# Substitutions in a minibinder against a bacterial CBS domain-containing protein

Target, a CBS domain-containing protein from bacteria: MPAKTAKDIMTTKVVTVKPSTSIEDAARLLVRRKISGVPVVDEKDKTKVVGVLTEADLLASPAGAKTVADVMKKRVISVSPDTSVDEIAETLVKKKIKRVPVIDAGKLVGIVSRIDVLRAKYGQ

Starting binder: GKVDMSKFKDSKNVQVYAEFENKETGDTIVVTQRFPKSKLEGMTKKELADLAKEEMFDDEDYTPVSIIIQDNKGNYVEIPASELQ

The two are predicted to dock like this:
């Protein structure tokens, strides 16, 4: 059976925020959509990931923080569409992250969560 | 007017990047989603804005304000807010 990769298992509908998005709007978005983290995309290039924002980042916000830029992680761990499921699993575990953006030629095309990996390995 | 899908003739799928503005705060977010090209073929720009609202981000506080359609070959179409009416 052919090995599965990120493009085979990824979620292709991805909600993102911008660095200028207010913390209040970002938090509301995570709560309403029941998601624990989102990519942050560039103000001008809506395809380019420039950061990651998680519920943990919001909970740890310092006093006076107002925007996603104030609290986001700027080091983005990502995979390509051709990254194998096993390599994705290893990345999620080693880096202690719940999901990873899929980047194709510099552009956001999807996201892979821990549950996506488990479904690919053990689901139907 | 119709969305010009002719650039994507050799692609089965496209990635749509839709920018949404919060009507109360003015904040914007981006939602991206892959669609079969055939689903978008023949749509007007208004129909594409309706698809974005209904399928990509169904939230009454937000309205689509620009859309990019891309394939994996570097082709793209950009539709600014002025053309989404």
């Amino acid at each position: 059976m052919p090995a599965k990769t990120a493009k085979d298992i990824m979620t292709t509908k991805v909600v993102t925020v911008k660095p200028s998005t207010s913390i209040e709007d970002a938090a509301r978005l995570l709560v309403r959509r029941k998601i624990s983290g989102v990519p942050v995309v560039d103000e001008k290039d809506k395809t380019k990931v420039v950061g990651v924002l998680t519920e943990a980042d919001l909970l740890a916000s310092p006093a006076g923080a107002k925007t996603v830029a104030d609290v986001m992680k700027k080091r983005v761990i990502s995979v390509s569409p051709d990254t194998s499921v096993d390599e994705i699993a290893e990345t999620l575990v080693k880096k202690k992250i719940k999901r990873v953006p899929v980047i194709d030629a510099g552009k956001l095309v999807g996201i892979v969560s821990r549950i996506d990996v488990l479904r690919a390995k053990y689901g139907q | 007017g119709k969305v010009d899908m002719s650039k994507f003739k050799d692609s089965k799928n496209v990635q749509v990047y839709a920018e949404f503005e919060n009507k109360e705060t003015g904040d914007t977010i981006v939602v991206t989603q892959r669609f079969p090209k055939s689903k978008l073929e023949g749509m007007t720009k208004k129909e594409l804005a309706d698809l974005a609202k209904e399928e990509m981000f169904d939230d009454e506080d937000y309205t689509p304000v620009s859309i990019i359609i891309q394939d994996n070959k570097g082709n793209y179409v950009e539709i600014p807010a002025s053309e989404l009416q």

All structures and binding outcomes described here are computational estimates, and none has been measured.

## 1. N22→Y

Binder N22, on strand 1, formed a hydrogen bond with target D25. The model indicated essentially unaltered binding for N22→Y, so the starting design remained the running best. The tyrosine lay against target D25 and R28, while hydrogen bonds to target S22 and K13 disappeared elsewhere. The added packing may have offset the polar losses.

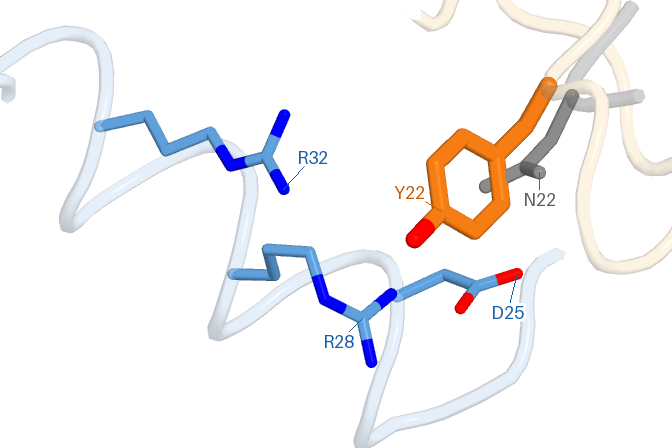
N22→Y beside target D25, R28 and R32, with the old side chain in gray, the new one in orange and target residues in blue. Throughout, dashed lines are the polar contacts of just the one model drawn; the discussion ignores those that don't recur across predictions.

## 2. T28→N and I29→N

On binder strand 2, T28 hydrogen-bonded to target K18 and, through its backbone, to T21, while I29 rested on target V17 and L29. The variant's predicted affinity was far lower than that of the running best. N28 merely leaned on K18, and N29 hardly reached its neighbours. An amide suits an aliphatic patch poorly, though the missing hydrogen bonds could also have mattered.

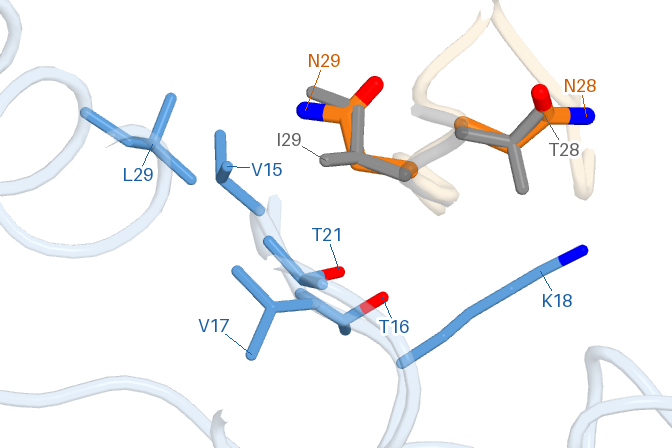
T28→N and I29→N with target V17, K18, T21 and L29.

## 3. Y17→F and S66→A

Binder Y17 lay against target K46 and T47 and hydrogen-bonded to the backbone of target L108; binder S66 hydrogen-bonded to K46. The variant was predicted to bind more loosely. F17 preserved the packing, but both hydrogen bonds vanished. Each substitution removed a hydroxyl, suggesting that at least one of these groups was useful.

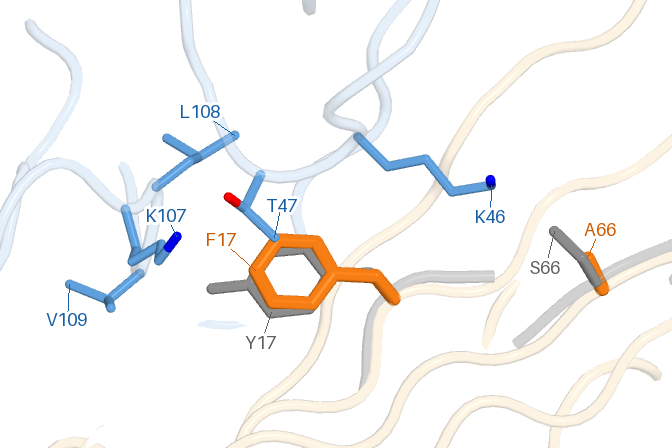
Y17→F and S66→A near target K46, T47 and L108.

## 4. E19→A and Q70→M

Binder E19, on strand 1, made salt bridges with target K18 and K46, and Q70, on strand 3, touched target K107. Together the substitutions lowered computed affinity sharply. The variant could not be placed reliably on the target, so its contacts were unknown. Removing a carboxylate from between two lysines was a plausible cause.

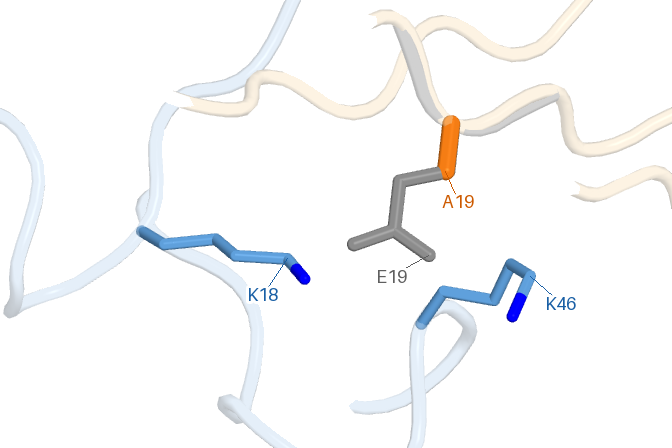
E19→A with target K18 and K46, the variant laid onto the earlier design's pose.

## 5. D61→G and Y62→F

Binder loop residue D61 formed a salt bridge with target R32, and Y62 grazed target D25. Modelling pointed to impaired binding. Neither new residue kept a consistent contact, and binder E19 lost its salt bridge to target K46. The missing charge pair or a more flexible, glycine-containing loop may have contributed, but Y62→F could not be excluded.

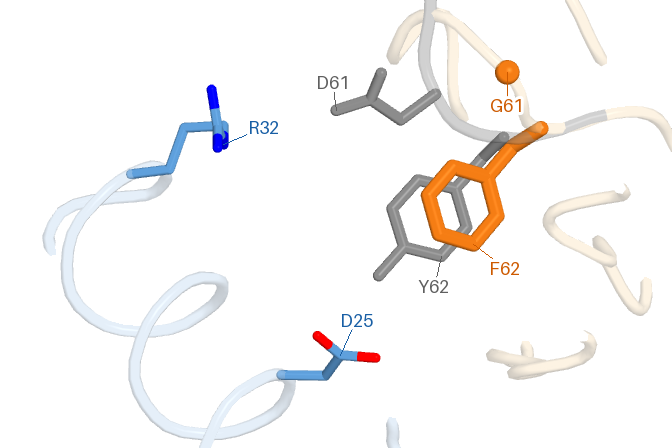
D61→G and Y62→F near target D25 and R32.

## 6. T32→L

Binder T32, on strand 2, paired backbone to backbone with target V14 and touched the side chains of V14 and target L108. The variant's modelled affinity was higher, and it became the running best. Leucine kept those contacts and also reached target V109, although binder Q15 lost a hydrogen bond to target T12. A longer, wholly nonpolar side chain probably covered this hydrophobic patch better.

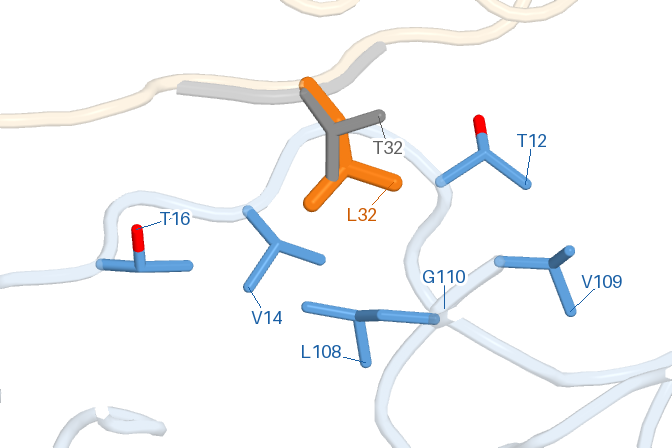
T32→L among target V14, L108 and V109.

## 7. M56→I and I68→L

Binder M56, in helix 1, hydrogen-bonded through its backbone to target K13, and I68, on strand 3, rested on target K46. The variant was expected to bind more tightly, and both substitutions were carried forward. Each new side chain only brushed the target, but binder E78 gained a salt bridge to K46, while binder R34 lost its backbone bond to target T12. The benefit may have been indirect and could not be assigned to either substitution.

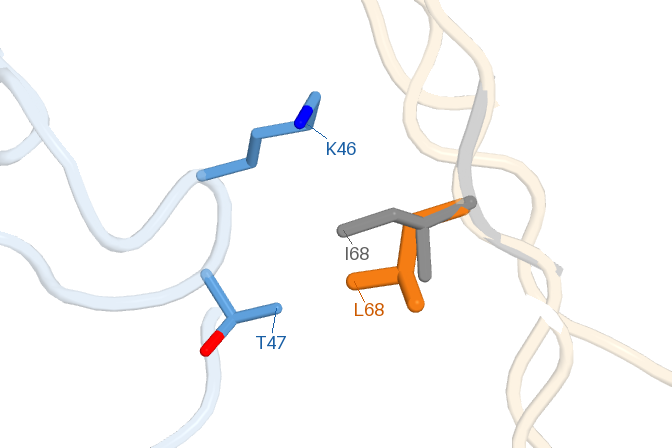
I68→L beside target K46 and T47.

## 8. V30→T and N72→T

Binder V30 paired with the backbone of target T16 and nestled against target V41 and K46; binder N72 scarcely met target D104. The substitutions reduced predicted affinity. T30 retained the backbone bonds but lost V41, and T72 remained peripheral. Threonine has nearly the shape of valine, so a hydroxyl in a nonpolar site was the likelier, though unproven, explanation.

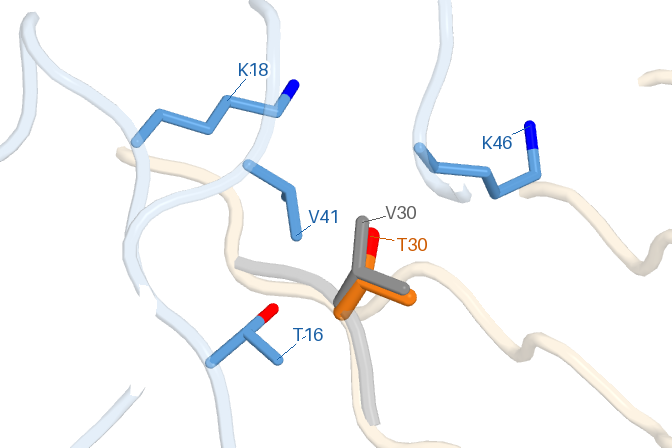
V30→T with target T16, K18, V41 and K46.

## 9. E19→N and I29→F

Binder E19 bridged target K18 and K46, and binder I29 contacted target V17 and L29. The model indicated severely impaired binding. N19 hydrogen-bonded to K18 but could form no salt bridge, and F29 touched L29 without V17. Loss of charge and a poorly fitting ring were both plausible causes, and each position had now been altered in two strongly disfavored variants.

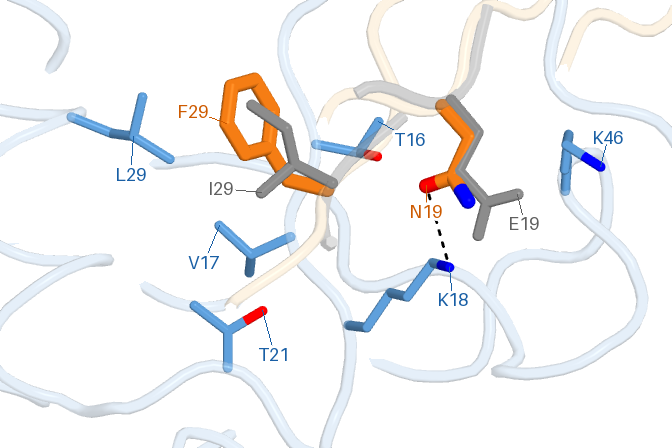
E19→N and I29→F with target V17, K18, L29 and K46.

## 10. Q15→N and Q70→M

Binder Q15, on strand 1, lay against target V109, and binder Q70 against target K107. Predicted affinity rose, making this variant the running best. N15 largely withdrew from V109, M70 spanned target T47 and K107, and binder R34 recovered its backbone bond to target T12. Either substitution could have helped. The tolerance of methionine here also implicated E19→A as the main liability in variant 4.

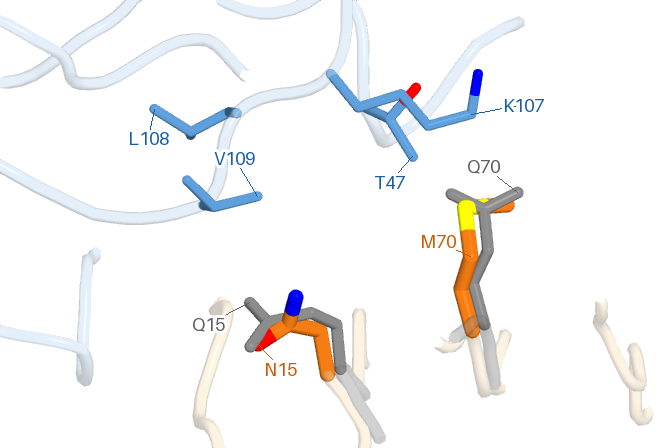
Q15→N and Q70→M near target T47, K107 and V109.

## 11. L32→H

Binder L32 covered target V14, L108 and V109. With histidine in its place, the binder was predicted to be looser than the running best. H32 touched the same residues and kept the backbone pairing, but the binder lost its E19 salt bridge to target K46 and a backbone bond that I56 had by then formed with target K13. A flat, polar ring probably suited this aliphatic site less well.

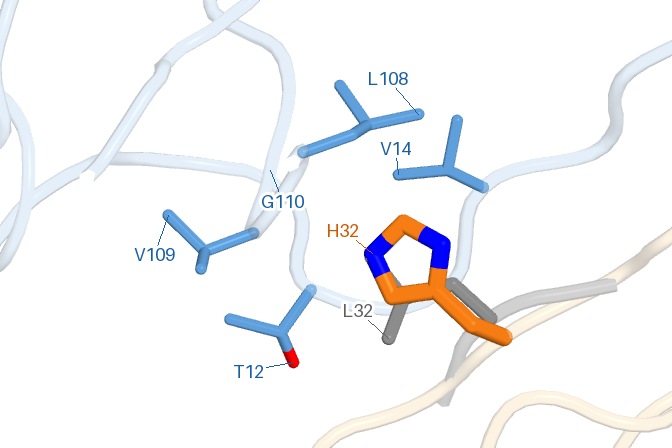
L32→H among target V14, L108 and V109.

## 12. L32→T and R34→K

Further along strand 2 from L32 and its hydrophobic patch, binder R34 lay against target T12 and paired with its backbone. This combination lowered computed affinity. T32 no longer reached target L108 or V109, and K34 touched T12 without the backbone bond. The result agreed with the preference for leucine seen in variant 6, although R34→K may have added to the cost.

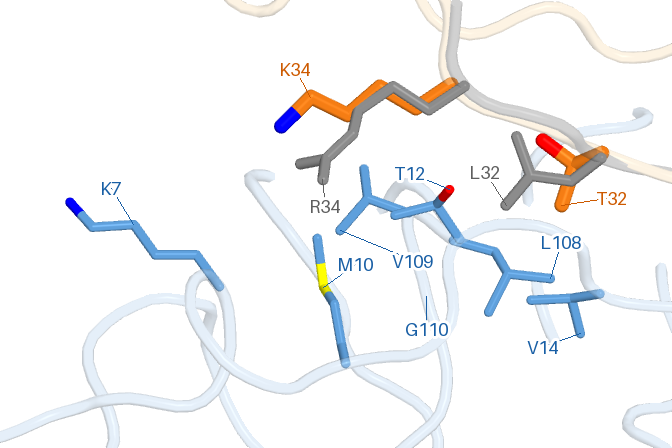
L32→T and R34→K with target T12, V14, L108 and V109.

## 13. T25→H and I56→K

Binder loop residue T25 hydrogen-bonded to target D25, and the backbone of binder I56 to target K13. Modelled binding was greatly impaired. H25 touched D25 without a hydrogen bond, the backbone of K56 engaged target R33 instead of K13, and binder I29 left its hydrophobic patch. A new positive charge near K13 and R33 may have displaced the binder, though the histidine could have shared responsibility.

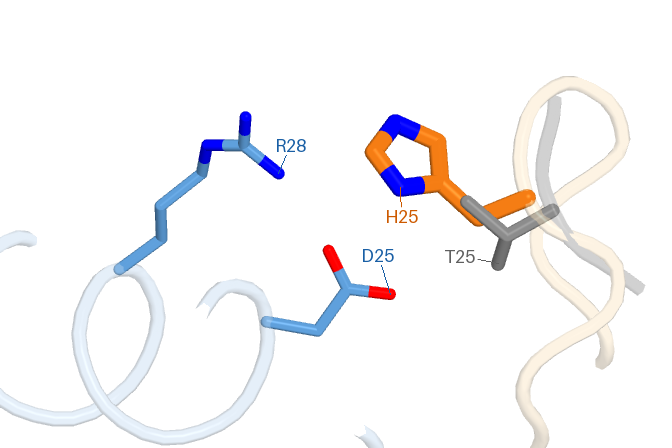
T25→H near target D25 and R28.

## 14. D27→P and E78→N

Binder D27, on strand 2, hydrogen-bonded to the backbone of target S22 despite the nearby like charge of target D25. Binder E78, on strand 4, paired with target K46. The variant's predicted affinity fell far below that of the running best, and no dependable binding arrangement emerged. Proline could have distorted the strand, while asparagine removed a partner for K46; their effects were not separable.

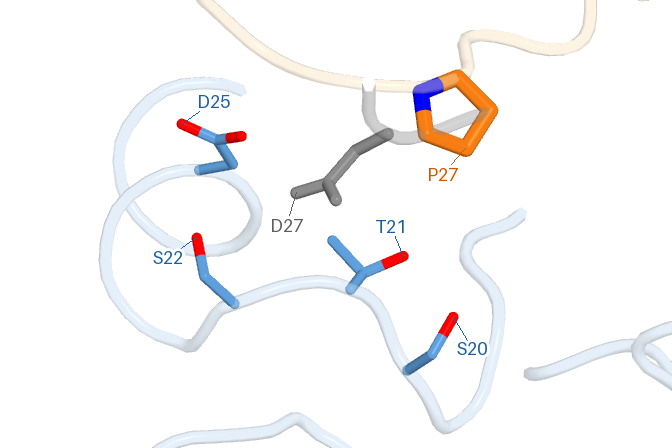
D27→P near target S22 and D25, the variant laid onto the earlier design's pose.

## 15. D59→K

Binder loop residue D59 had formed a salt bridge with target R32 in the starting design but by now only skirted it. The variant was expected to bind far more loosely. K59 found no stable partner. Binder E55 gained salt bridges to target K13 and R33, yet binder T25 lost its hydrogen bond to target D25, and binder I29 its hydrophobic contacts. Repulsion from R32 probably shifted the interface, showing how a charge can matter with little direct contact.

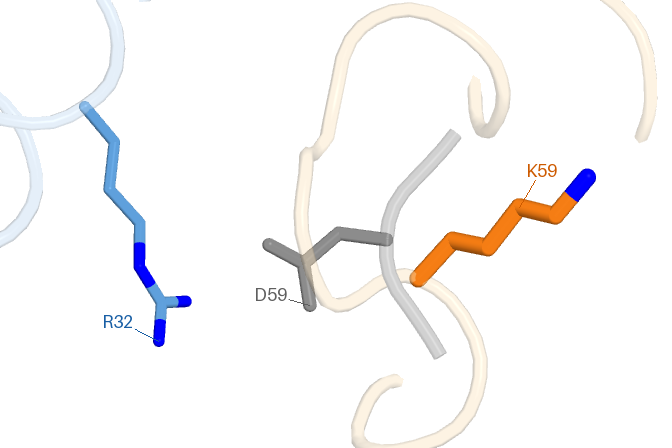
D59→K near target R32.

## 16. Y17→E and R34→P

Binder Y17 contacted target K46, T47 and the L108 backbone, while binder R34 paired with target T12. These substitutions reduced predicted affinity drastically and left the binder's position uncertain. Glutamate lacks tyrosine's broad ring, and proline lacks the backbone NH used in strand pairing, so either could have undermined the interface.

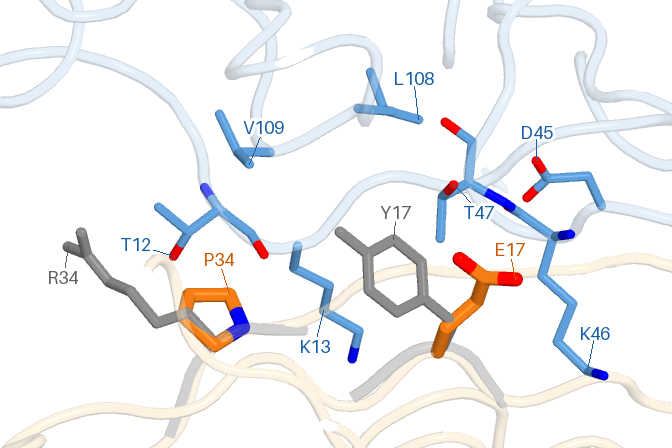
Y17→E and R34→P with target T12, K46, T47 and L108, the variant laid onto the earlier design's pose.

## 17. M70→D

Binder M70 lay across target T47 and K107. The model indicated about the same binding for M70→D, and methionine was retained. Aspartate gave up T47 but formed a salt bridge with K107, and binder N72 gained a hydrogen bond to target D104. Polar interactions apparently compensated for the lost packing.

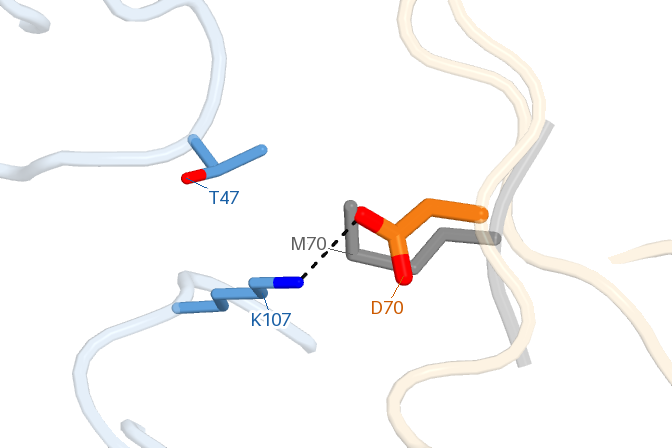
M70→D beside target T47 and K107.

## 18. R34→S and I56→F

Binder R34 and I56 made backbone hydrogen bonds to target T12 and K13, respectively. The variant's computed affinity was much lower. Both bonds disappeared, and F56 settled against target R33, which binder F57 no longer touched. Binder D61 also lost its salt bridge to target R32. The bulky ring may have crowded this edge of the interface, but R34→S was not tested alone.

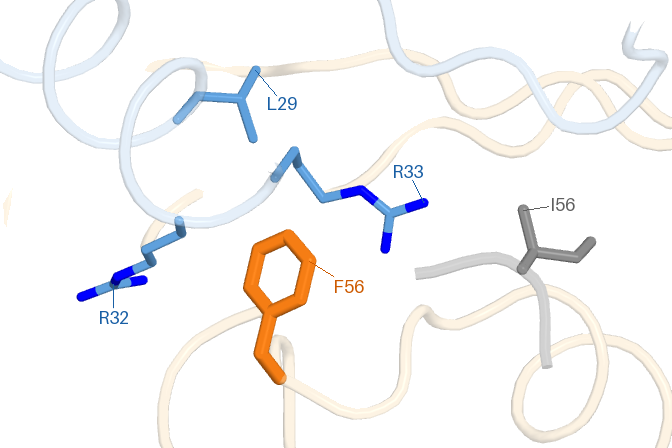
I56→F near target L29, R32 and R33, the old binder laid onto the new pose.

## 19. A49→G and K53→P

Binder A49 and K53, both in helix 1, had no persistent contact with the target. The variant was predicted to be far looser than the running best. P53 met target K13, binder I56 moved against target V15 and R33, and binder I29 lost its contacts with target V17 and L29. Glycine and proline both tend to destabilize helices, so a disturbed scaffold was a reasonable inference.

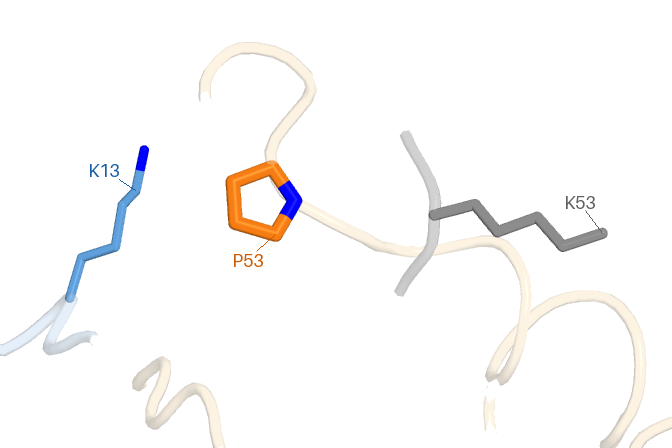
K53→P near target K13, the old binder laid onto the new pose.

## The resulting design

The best design overall was variant 10, carrying Q15→N, T32→L, M56→I, I68→L and Q70→M. Its modelled interface was confident, and its predicted binding was far better than that of the starting design.

Final binder: GKVDMSKFKDSKNVNVYAEFENKETGDTIVVLQRFPKSKLEGMTKKELADLAKEEIFDDEDYTPVSILIMDNKGNYVEIPASELQ

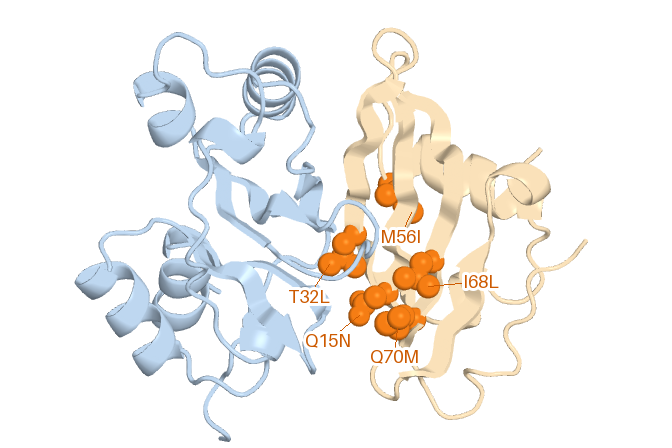
The final complex, with the target in pale blue, the binder in pale orange and side chains that differ from the start as orange spheres.

## What the predictions favored for this target

The favored interface centered on binder strand 2, whose positions 30, 32 and 34 paired with the backbones of target T16, V14 and T12. Aliphatic side chains suited this strand: isoleucine at 29 against target V17 and L29, valine at 30 against V41, and leucine at 32 against V14, L108 and V109. Only the preference at 32 was established by single substitutions.

Around this core, the predictions favored acidic binder residues facing the target's basic ones: E19 between K18 and K46, E78 near K46, and D59 and D61 near R32. Binder hydroxyls at Y17, T25 and S66 supplied hydrogen bonds and appeared worth keeping, as did R34, although these were changed only in pairs. Position 70, facing target K107, accepted methionine or aspartate about equally.

The predictions argued against lysine at binder position 59 and histidine at 32. Less directly, they disfavored polar residues at 29 or 30, aromatic rings at 29 or 56, lysine at 56, loss of the charge at 19, proline in strand 2, and helix-breaking residues in helix 1. New contacts were no guarantee of stronger predicted binding, particularly when binder I29 slipped off its hydrophobic patch.